# Tuning a minibinder against a DUF1090 protein

The surface this binder covers is mostly helical, a mixture of charged, polar and hydrophobic side chains. It belongs to a DUF1090 domain-containing protein from Alcaligenaceae.

Target sequence: MSALDSLFMWLSLISCAAVGDHAWVSRIRPAQAADPACDRKAAEIERQIGYAQGAGNRARLDGLRKALAANRENCTDSRLIEGLKQDIAEQQEEIDALRAEVREKESEGRYDKVKKLERKLADAQQDLKDLQQSLAEMGKP

Starting minibinder, 66 residues: MSDAELERFVRELLERFDGGPDGAFSFAVSLARATGGDRRRVRRVLREQADREDRKLLRRAWRLLR

Folding the sequences together gives this model.
Amino acid sequence: MSALDSLFMWLSLISCAAVGDHAWVSRIRPAQAADPACDRKAAEIERQIGYAQGAGNRARLDGLRKALAANRENCTDSRLIEGLKQDIAEQQEEIDALRAEVREKESEGRYDKVKKLERKLADAQQDLKDLQQSLAEMGKP
Amino acid sequence: MSDAELERFVRELLERFDGGPDGAFSFAVSLARATGGDRRRVRRVLREQADREDRKLLRRAWRLLR
């Protein structure tokens, strides 16, 4: 049995005994790879907590601390993606309703209303594009 | 809270909104409390009352708090 084998077993035992820290294994291991969008969200919440503390804004701080705790306990990238997909579906429903209103006012000859509704529709379509881009960015490693 | 009450509440918040990101998070916290997190109500009132640039900031802050 070589001295290298004895040293390796000793180092392994010391790592296990110091593993109350577990920081060594966690820093090497894939916590960041498991739910990276949740990690990015947590980092942003922490950044905003720092700003809220500096500003003395207690209500914002309380809300952000609550959001951070919920993120740490329940966030998965799948849940973030599903929530964004639901937002997109709801935005599409509102676009469809606006399109129906445009058709109705066109058939009534109310072109003053059509012009206002078309501006609302264009804004809603831009909001949908922004949501779709957010979904695409969330899937990136 | 009724839709009329929510509309007035959001109008008052927008009057105080400074257009900055810190104001957007304070707005989002207030809105979450007032709506109980109802995403459809939030989207509708922001579409009807906020301009496009404010909506972008508020939507991002809202998503962070969910």

All structures and outcomes here are computed predictions, unconfirmed by experiment. Each variant is built on and compared with the baseline, the best design so far. Mutated residues always belong to the binder, and their contact partners to the target.

## 1. Ser26Asp + Arg47Gln

Problem: Ser26 grazes target Asn57 and Arg60, while Arg47 forms a salt bridge with Glu94. What does Ser26Asp + Arg47Gln do?

Solution: The variant outperforms the start in silico and becomes the baseline. Asp26 pairs with target Arg60, and Gln47 gives up Glu94 for faint contacts around Ala124. The new charge pair may help, though neither mutation is tested alone.

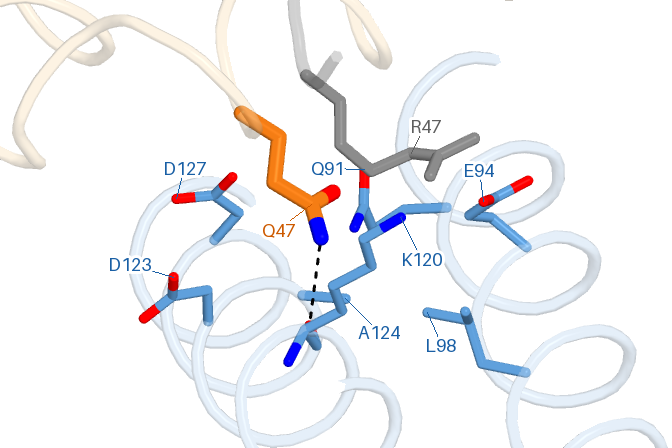
Arg47Gln near target Glu94, Ala124 and Asp127, with the old side chain gray, the new one orange and target residues blue. Dashes in these pictures mark polar contacts in a single prediction; a bond that most other predictions lack is treated as absent in the text.

## 2. Gln47Phe + Arg59Lys + Leu64Phe

Problem: Gln47 makes only faint contacts, Arg59 rests on target Leu131, and binder Leu64 nestles against Lys41, Glu44 and Ile45. How does Gln47Phe + Arg59Lys + Leu64Phe fare?

Solution: It underperforms in silico. Phe47 settles against target Leu98, Lys120, Asp123 and Ala124, and Lys59 pairs with Asp127. However, Lys59 loses Leu131 and Phe64 loses Ile45, which may outweigh the gains.

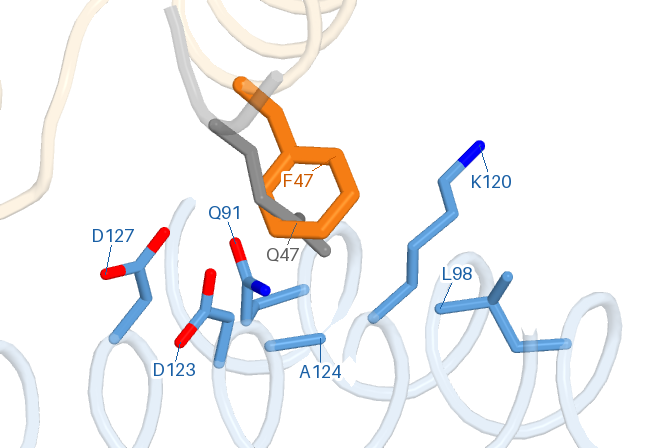
Gln47Phe with target Leu98, Lys120, Asp123 and Ala124.

## 3. Asp26Asn + Arg43Gly

Problem: Asp26 pairs with target Arg60, while Arg43 pairs with Glu90 and hydrogen-bonds to Gln91. What follows from Asp26Asn + Arg43Gly?

Solution: A much weaker binder is expected. Asn26 hydrogen-bonds to target Asn57, and Gly43 has no lasting partner. Lost charge pairing probably hurts, and flexible glycine may also loosen the binder's third helix.

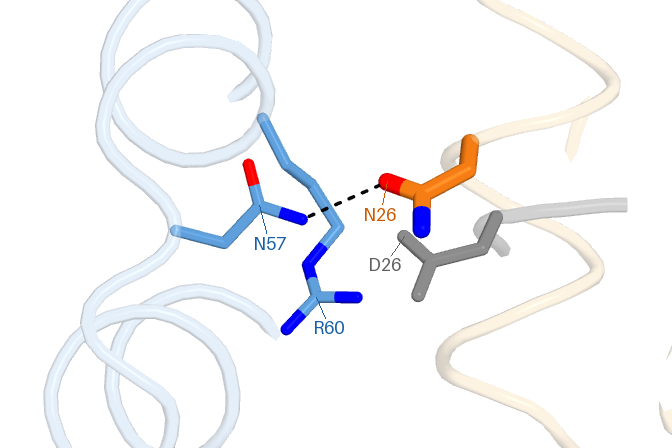
Asp26Asn beside target Asn57 and Arg60.

## 4. Arg43Ile + Glu48Ser

Problem: Arg43 engages target Glu90 and Gln91, and Glu48 forms a salt bridge with Lys120. What about Arg43Ile + Glu48Ser?

Solution: This variant underperforms in silico. Ile43 merely brushes Glu90 and Gln91, and Ser48 makes no stable contact. A likely reason is that neither neutral side chain can form a salt bridge.

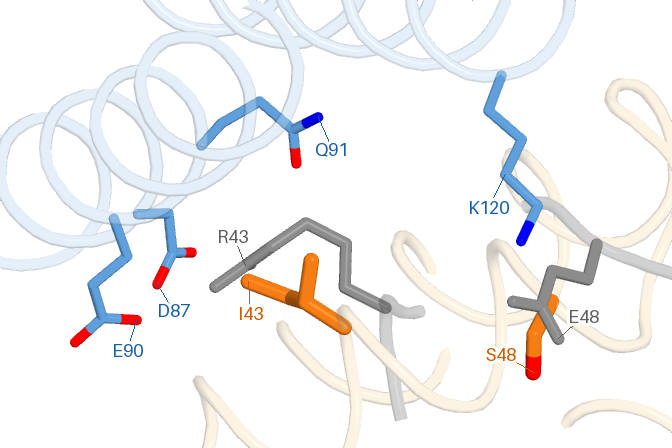
Arg43Ile + Glu48Ser with target Glu90, Gln91 and Lys120.

## 5. Arg39Gln + Arg40Gln

Problem: Arg39 lies against target Gln86 and pairs with Asp87 and Glu90, while Arg40 pairs with Glu93. How does Arg39Gln + Arg40Gln compare?

Solution: It is expected to be a weaker binder. Neither glutamine keeps hold of the target, suggesting that polarity cannot replace positive charge along this acidic stretch.

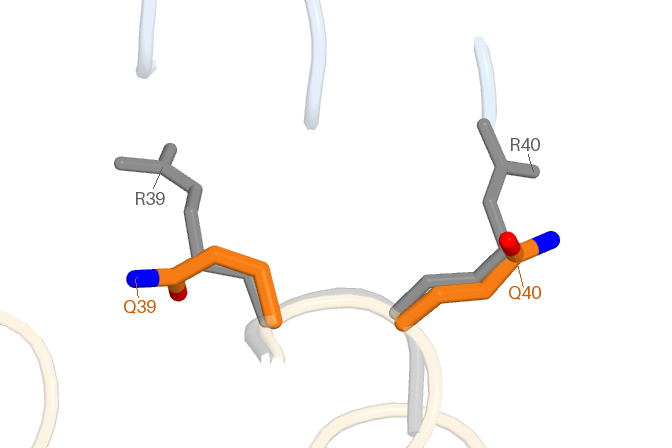
Arg39Gln + Arg40Gln, with the old binder overlaid on the new pose and no target residue near enough to draw.

## 6. Arg39Pro + Arg60Glu

Problem: Arg39 engages target Gln86, Asp87 and Glu90, while the binder's own Arg60 just reaches Glu137. What does Arg39Pro + Arg60Glu bring?

Solution: In silico, the pair underperforms. Pro39 only grazes Asp87, and Glu60 finds no lasting partner. Proline removes both a charge and a backbone hydrogen-bond donor, and either loss could matter here.

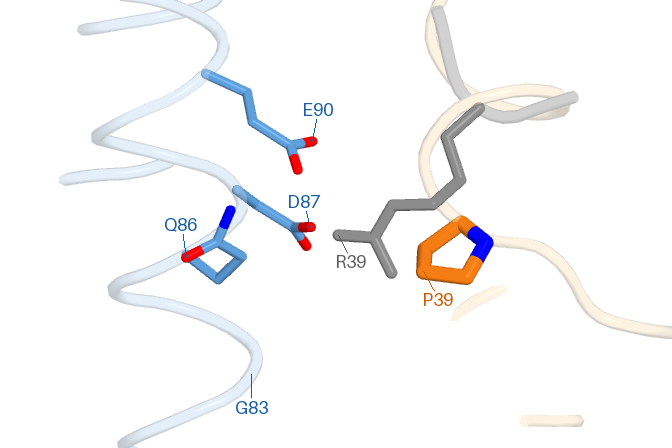
Arg39Pro near target Gln86, Asp87 and Glu90.

## 7. Arg55Ala + Lys56Glu

Problem: In the binder's fourth helix, Arg55 pairs with target Asp127 and Lys56 leans on Asp130. What happens with Arg55Ala + Lys56Glu?

Solution: The variant underperforms severely in silico, and its position on the target is uncertain. Removing positive charges while placing a glutamate near aspartates plausibly turns attraction into repulsion.

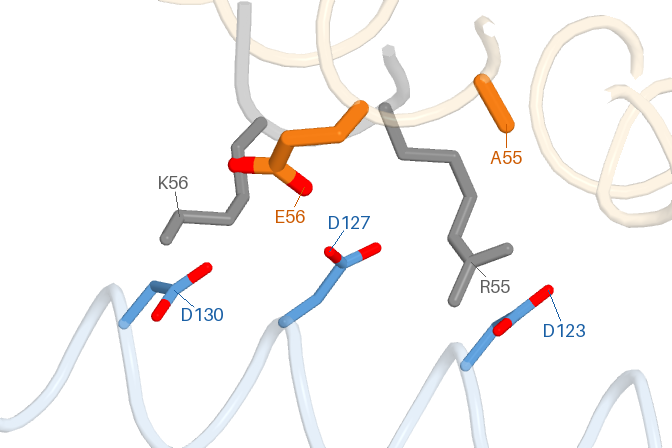
Arg55Ala + Lys56Glu with target Asp123, Asp127 and Asp130.

## 8. Arg43His + Leu64Phe

Problem: Arg43 contacts target Glu90 and Gln91, and binder Leu64 meets Lys41, Glu44 and Ile45. Where does Arg43His + Leu64Phe lead?

Solution: The expectation is a far weaker binder, with no reliable placement. Histidine, shorter and mostly neutral, probably replaces arginine poorly, and phenylalanine may fit badly in leucine's place.

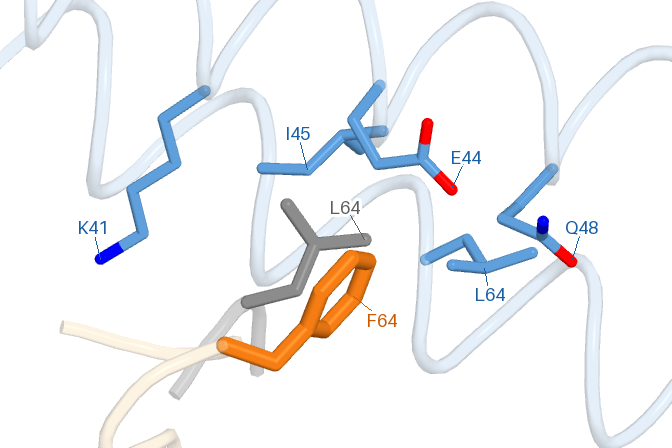
Leu64Phe beside target Lys41, Glu44 and Ile45.

## 9. Asp26Ser + Arg66Asn

Problem: Asp26 pairs with target Arg60. The terminal Arg66 pairs with Asp87 and makes a backbone hydrogen bond with Lys41. What is the effect of Asp26Ser + Arg66Asn?

Solution: It roughly matches the baseline in silico and is not kept. Ser26 hydrogen-bonds to target Asn57, and Asn66 skims Lys41. New links from binder Arg43 to Asp87 and binder Gln47 to Gln91 may offset the lost salt bridges.

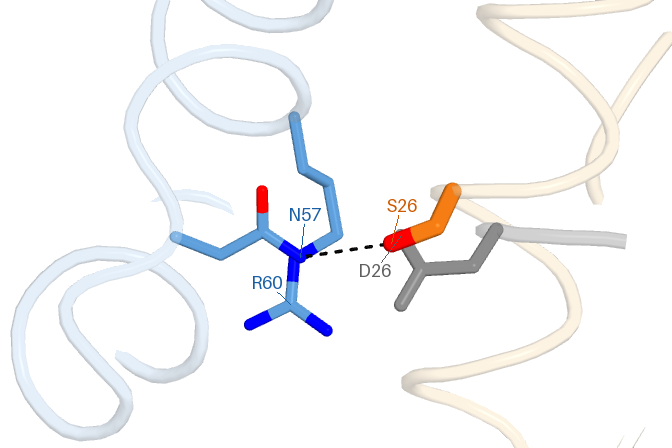
Asp26Ser with target Asn57 and Arg60.

## 10. Asp26Ala + Arg39Ser

Problem: Asp26 forms a salt bridge with target Arg60, as Arg39 does with Asp87 and Glu90. How does Asp26Ala + Arg39Ser perform?

Solution: It underperforms by a wide margin in silico, yielding no trustworthy complex. Losing charge pairs on separate binder helices at once may leave too little to orient the binder.

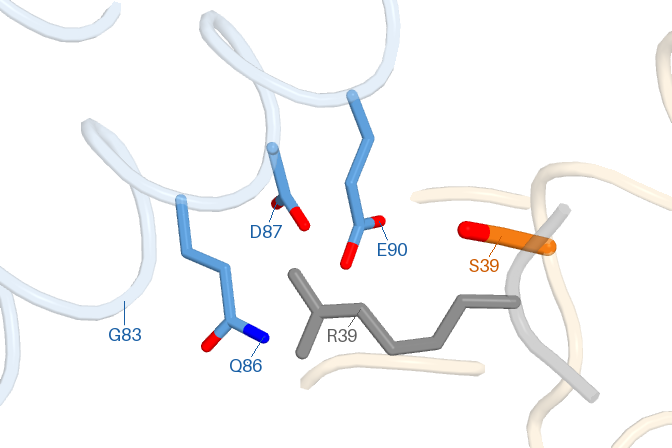
Arg39Ser near target Gln86, Asp87 and Glu90, with the variant overlaid on the earlier design's pose.

## 11. Arg52Lys + Leu64Phe

Problem: Arg52 rests on target Gln126 and pairs with Asp130, while binder Leu64 touches Lys41, Glu44 and Ile45. What comes of Arg52Lys + Leu64Phe?

Solution: This is expected to be a much weaker binder. Lys52 only brushes Asp123 and Gln126, and Phe64 again misses Ile45. Although charge and hydrophobicity are preserved, arginine's reach or leucine's branched shape may matter.

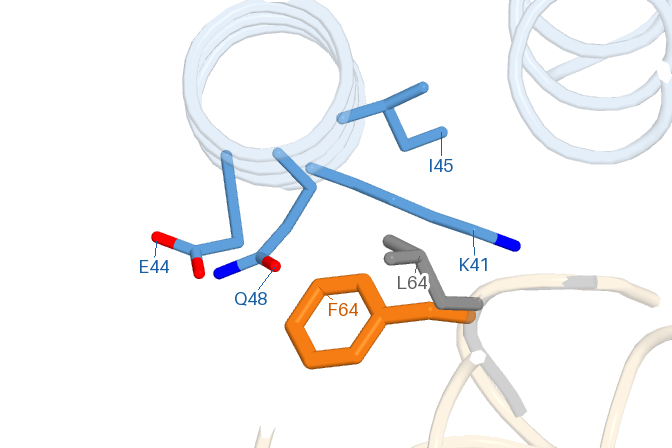
Leu64Phe with target Lys41, Glu44, Ile45 and Gln48.

## 12. Asp22Asn + Gln47Tyr

Problem: Asp22 lies against target Tyr51 and pairs with Arg60, while Gln47 sits loosely near Ala124 and Asp127. What does Asp22Asn + Gln47Tyr change?

Solution: The variant greatly underperforms in silico. Asn22 meets target Arg60 through packing and a backbone hydrogen bond, and Tyr47 scarcely reaches Asp127. Binder Arg39, Arg55 and Lys56 also lose contacts, so the cost may be spread across the interface.

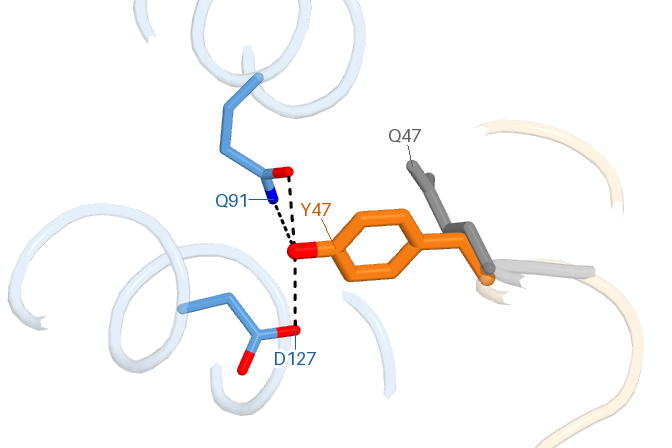
Gln47Tyr near target Gln91 and Asp127, with the old binder overlaid on the new pose.

## 13. Phe25Ile + Glu48Asp

Problem: Phe25 sits against target Arg60 and Leu64, and Glu48 pairs with Lys120. How does Phe25Ile + Glu48Asp fare?

Solution: A stronger binder is expected, and this becomes the baseline. Ile25 keeps phenylalanine's partners and adds target Gln48, while Asp48 has no persistent contact in this model. Binder Val29 now meets Gly63. The smaller, branched isoleucine may seat the second helix better, though its effect is not isolated.

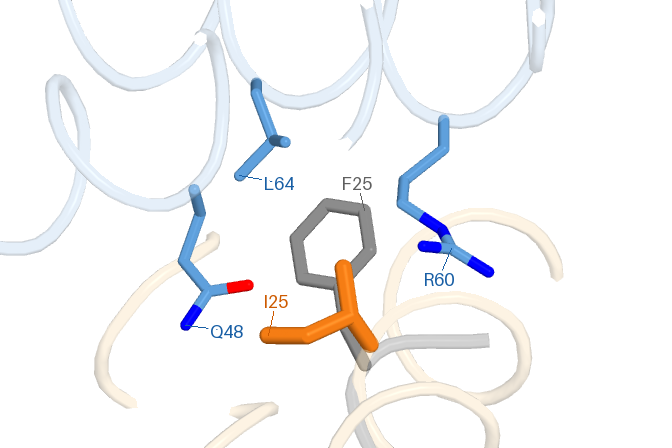
Phe25Ile among target Gln48, Arg60 and Leu64.

## 14. Arg43Tyr + Arg63Pro

Problem: Arg43 engages target Asp87, Glu90 and Gln91. Arg63 rests on Leu84 and makes a backbone hydrogen bond with Lys41. What about Arg43Tyr + Arg63Pro?

Solution: In silico it underperforms sharply, and the binder cannot be placed reliably. Tyrosine lacks the charge that suits these acids, and proline likely distorts the end of the fourth helix.

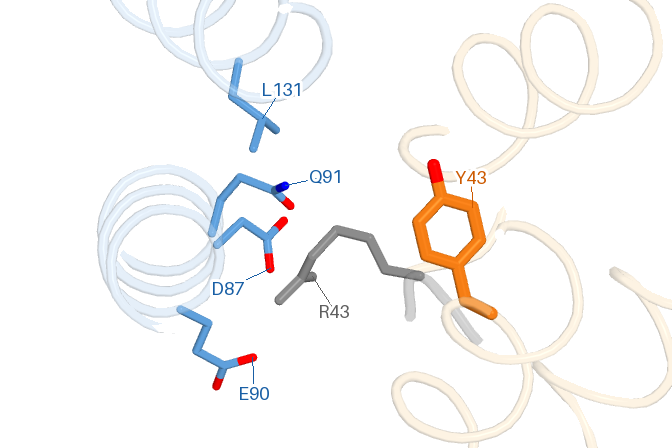
Arg43Tyr with target Asp87, Glu90 and Gln91.

## 15. Asp22Ala + Val29Leu + Arg39Lys

Problem: Asp22 now only grazes target Gln48 and Arg60, and Val29 covers Gly63. Arg39 pairs with Asp87 and hydrogen-bonds to the Gly83 backbone. What follows from Asp22Ala + Val29Leu + Arg39Lys?

Solution: The variant outperforms the baseline in silico and replaces it. Ala22 stays peripheral, Leu29 covers Gly63, and Lys39 keeps the Asp87 salt bridge. Leucine may better fill the space over glycine, but the contacts offer no clear explanation.

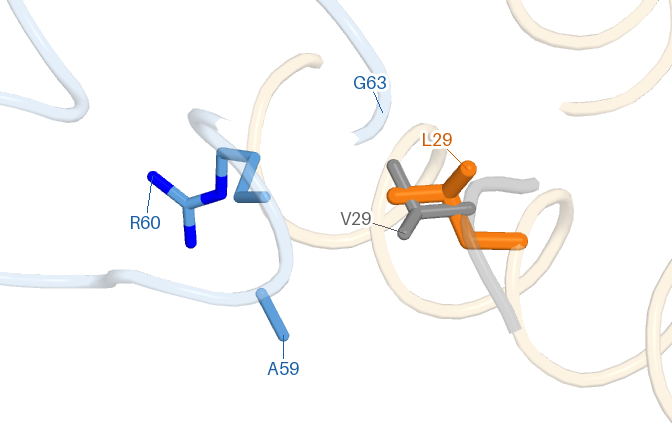
Val29Leu beside target Ala59, Arg60 and Gly63.

## 16. Gln47Arg + Asp48Glu

Problem: In this baseline, Gln47 rests on target Ala124 and hydrogen-bonds to Asp127, while Asp48 pairs with Lys120. What does restoring the original residues, Gln47Arg + Asp48Glu, do?

Solution: Predicted binding is about unchanged, so the baseline stays. Arg47 pairs with Glu94 and lies against Asp123 and Ala124, and Glu48 retains Lys120. The two arrangements seem to offer comparable interactions.

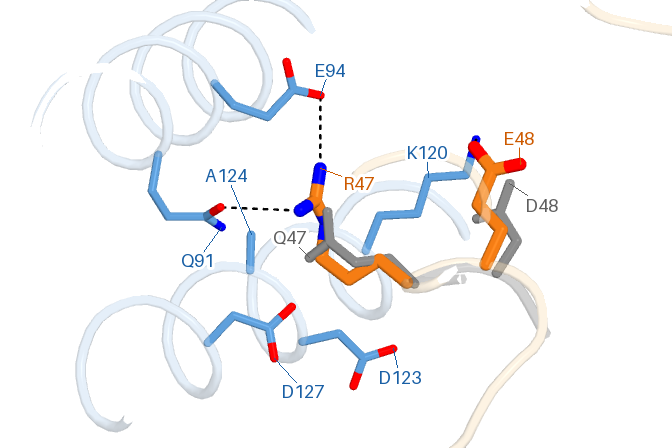
Gln47Arg + Asp48Glu with target Glu94, Lys120, Ala124 and Asp127.

## 17. Ile25Glu + Leu29Ile + Gln47Ser

Problem: Ile25 touches target Gln48, Arg60 and Leu64, Leu29 covers Gly63, and Gln47 meets Ala124 and Asp127. How does Ile25Glu + Leu29Ile + Gln47Ser compare?

Solution: It is expected to be a far weaker binder, and no dependable arrangement emerges. Burying a charge against target Leu64 is a plausible cause, though the other mutations may contribute.

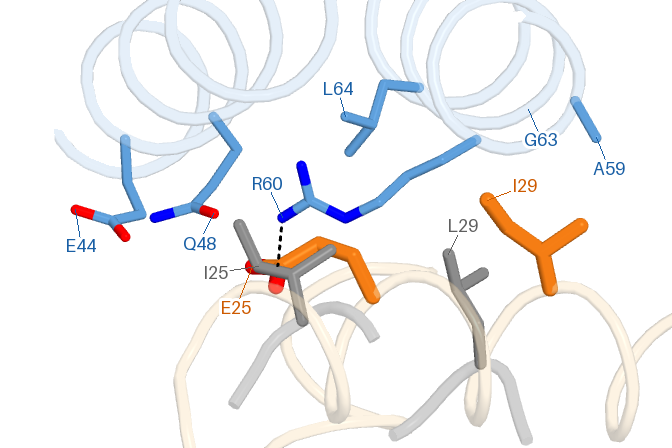
Ile25Glu + Leu29Ile near target Gln48, Arg60, Gly63 and Leu64.

## 18. Ser2Thr + Arg66His

Problem: Ser2 has no regular partner, while Arg66 pairs with target Asp87 and makes a backbone hydrogen bond with Lys41. What happens with Ser2Thr + Arg66His?

Solution: This variant outperforms in silico, and both mutations are kept. Thr2 still lacks a partner and His66 only skims Lys41, so the contacts do not explain the gain.

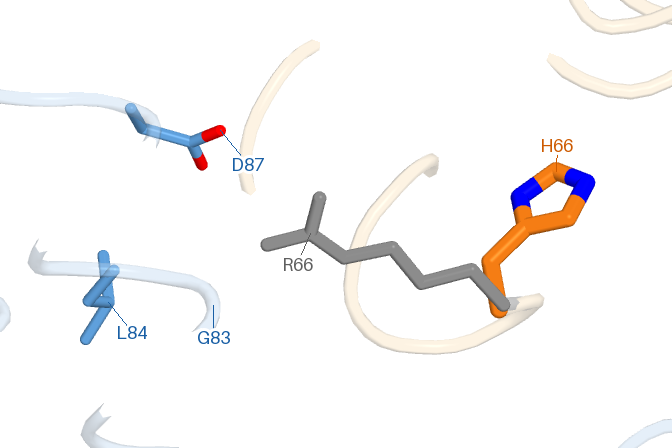
Arg66His with target Gly83, Leu84 and Asp87.

## The resulting design

Variant 18 is the best overall. It has a confidently predicted interface and is expected to be a much stronger binder than the start. It carries Ser2Thr + Asp22Ala + Phe25Ile + Ser26Asp + Val29Leu + Arg39Lys + Arg47Gln + Glu48Asp + Arg66His.

Final sequence: MTDAELERFVRELLERFDGGPAGAIDFALSLARATGGDKRRVRRVLQDQADREDRKLLRRAWRLLH

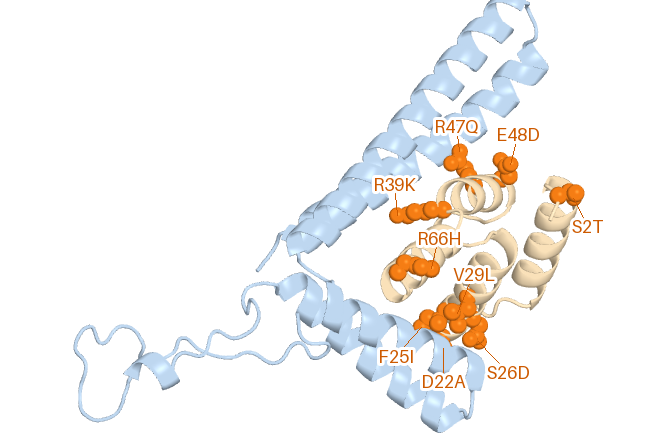
The final complex, with the target pale blue, the binder pale orange and side chains that differ from the start as orange spheres.

## What this target wants

Because mutations come in groups, preferences at single positions are inferences. Above all, the predictions favor positive side chains facing the target's acidic helices. Binder Lys39, Arg40 and Arg43 meet target Asp87, Glu90 and Glu93, while binder Arg52, Arg55, Lys56 and Arg59 meet target Asp127 and Asp130. Position 39 accepts lysine or arginine, but arginine looks safer at 43, 52 and 59.

They also favor branched hydrophobic side chains: binder Ile25 against target Gln48, Arg60 and Leu64, binder Leu29 near Gly63, and binder Leu64 against Glu44 and Ile45. Binder Arg63 adds contacts with target Lys41 and Leu84. Binder Asp26 complements target Arg60, although serine there is tolerated in one combination. Positions 47 and 48 do about equally well as glutamine with aspartate or arginine with glutamate.

The predictions disfavor variants that neutralize the basic residues facing the acidic helices, put aromatic rings at 43, 47 or 64, place glutamate at 25 or 56, or bring proline or glycine into the contacting helices.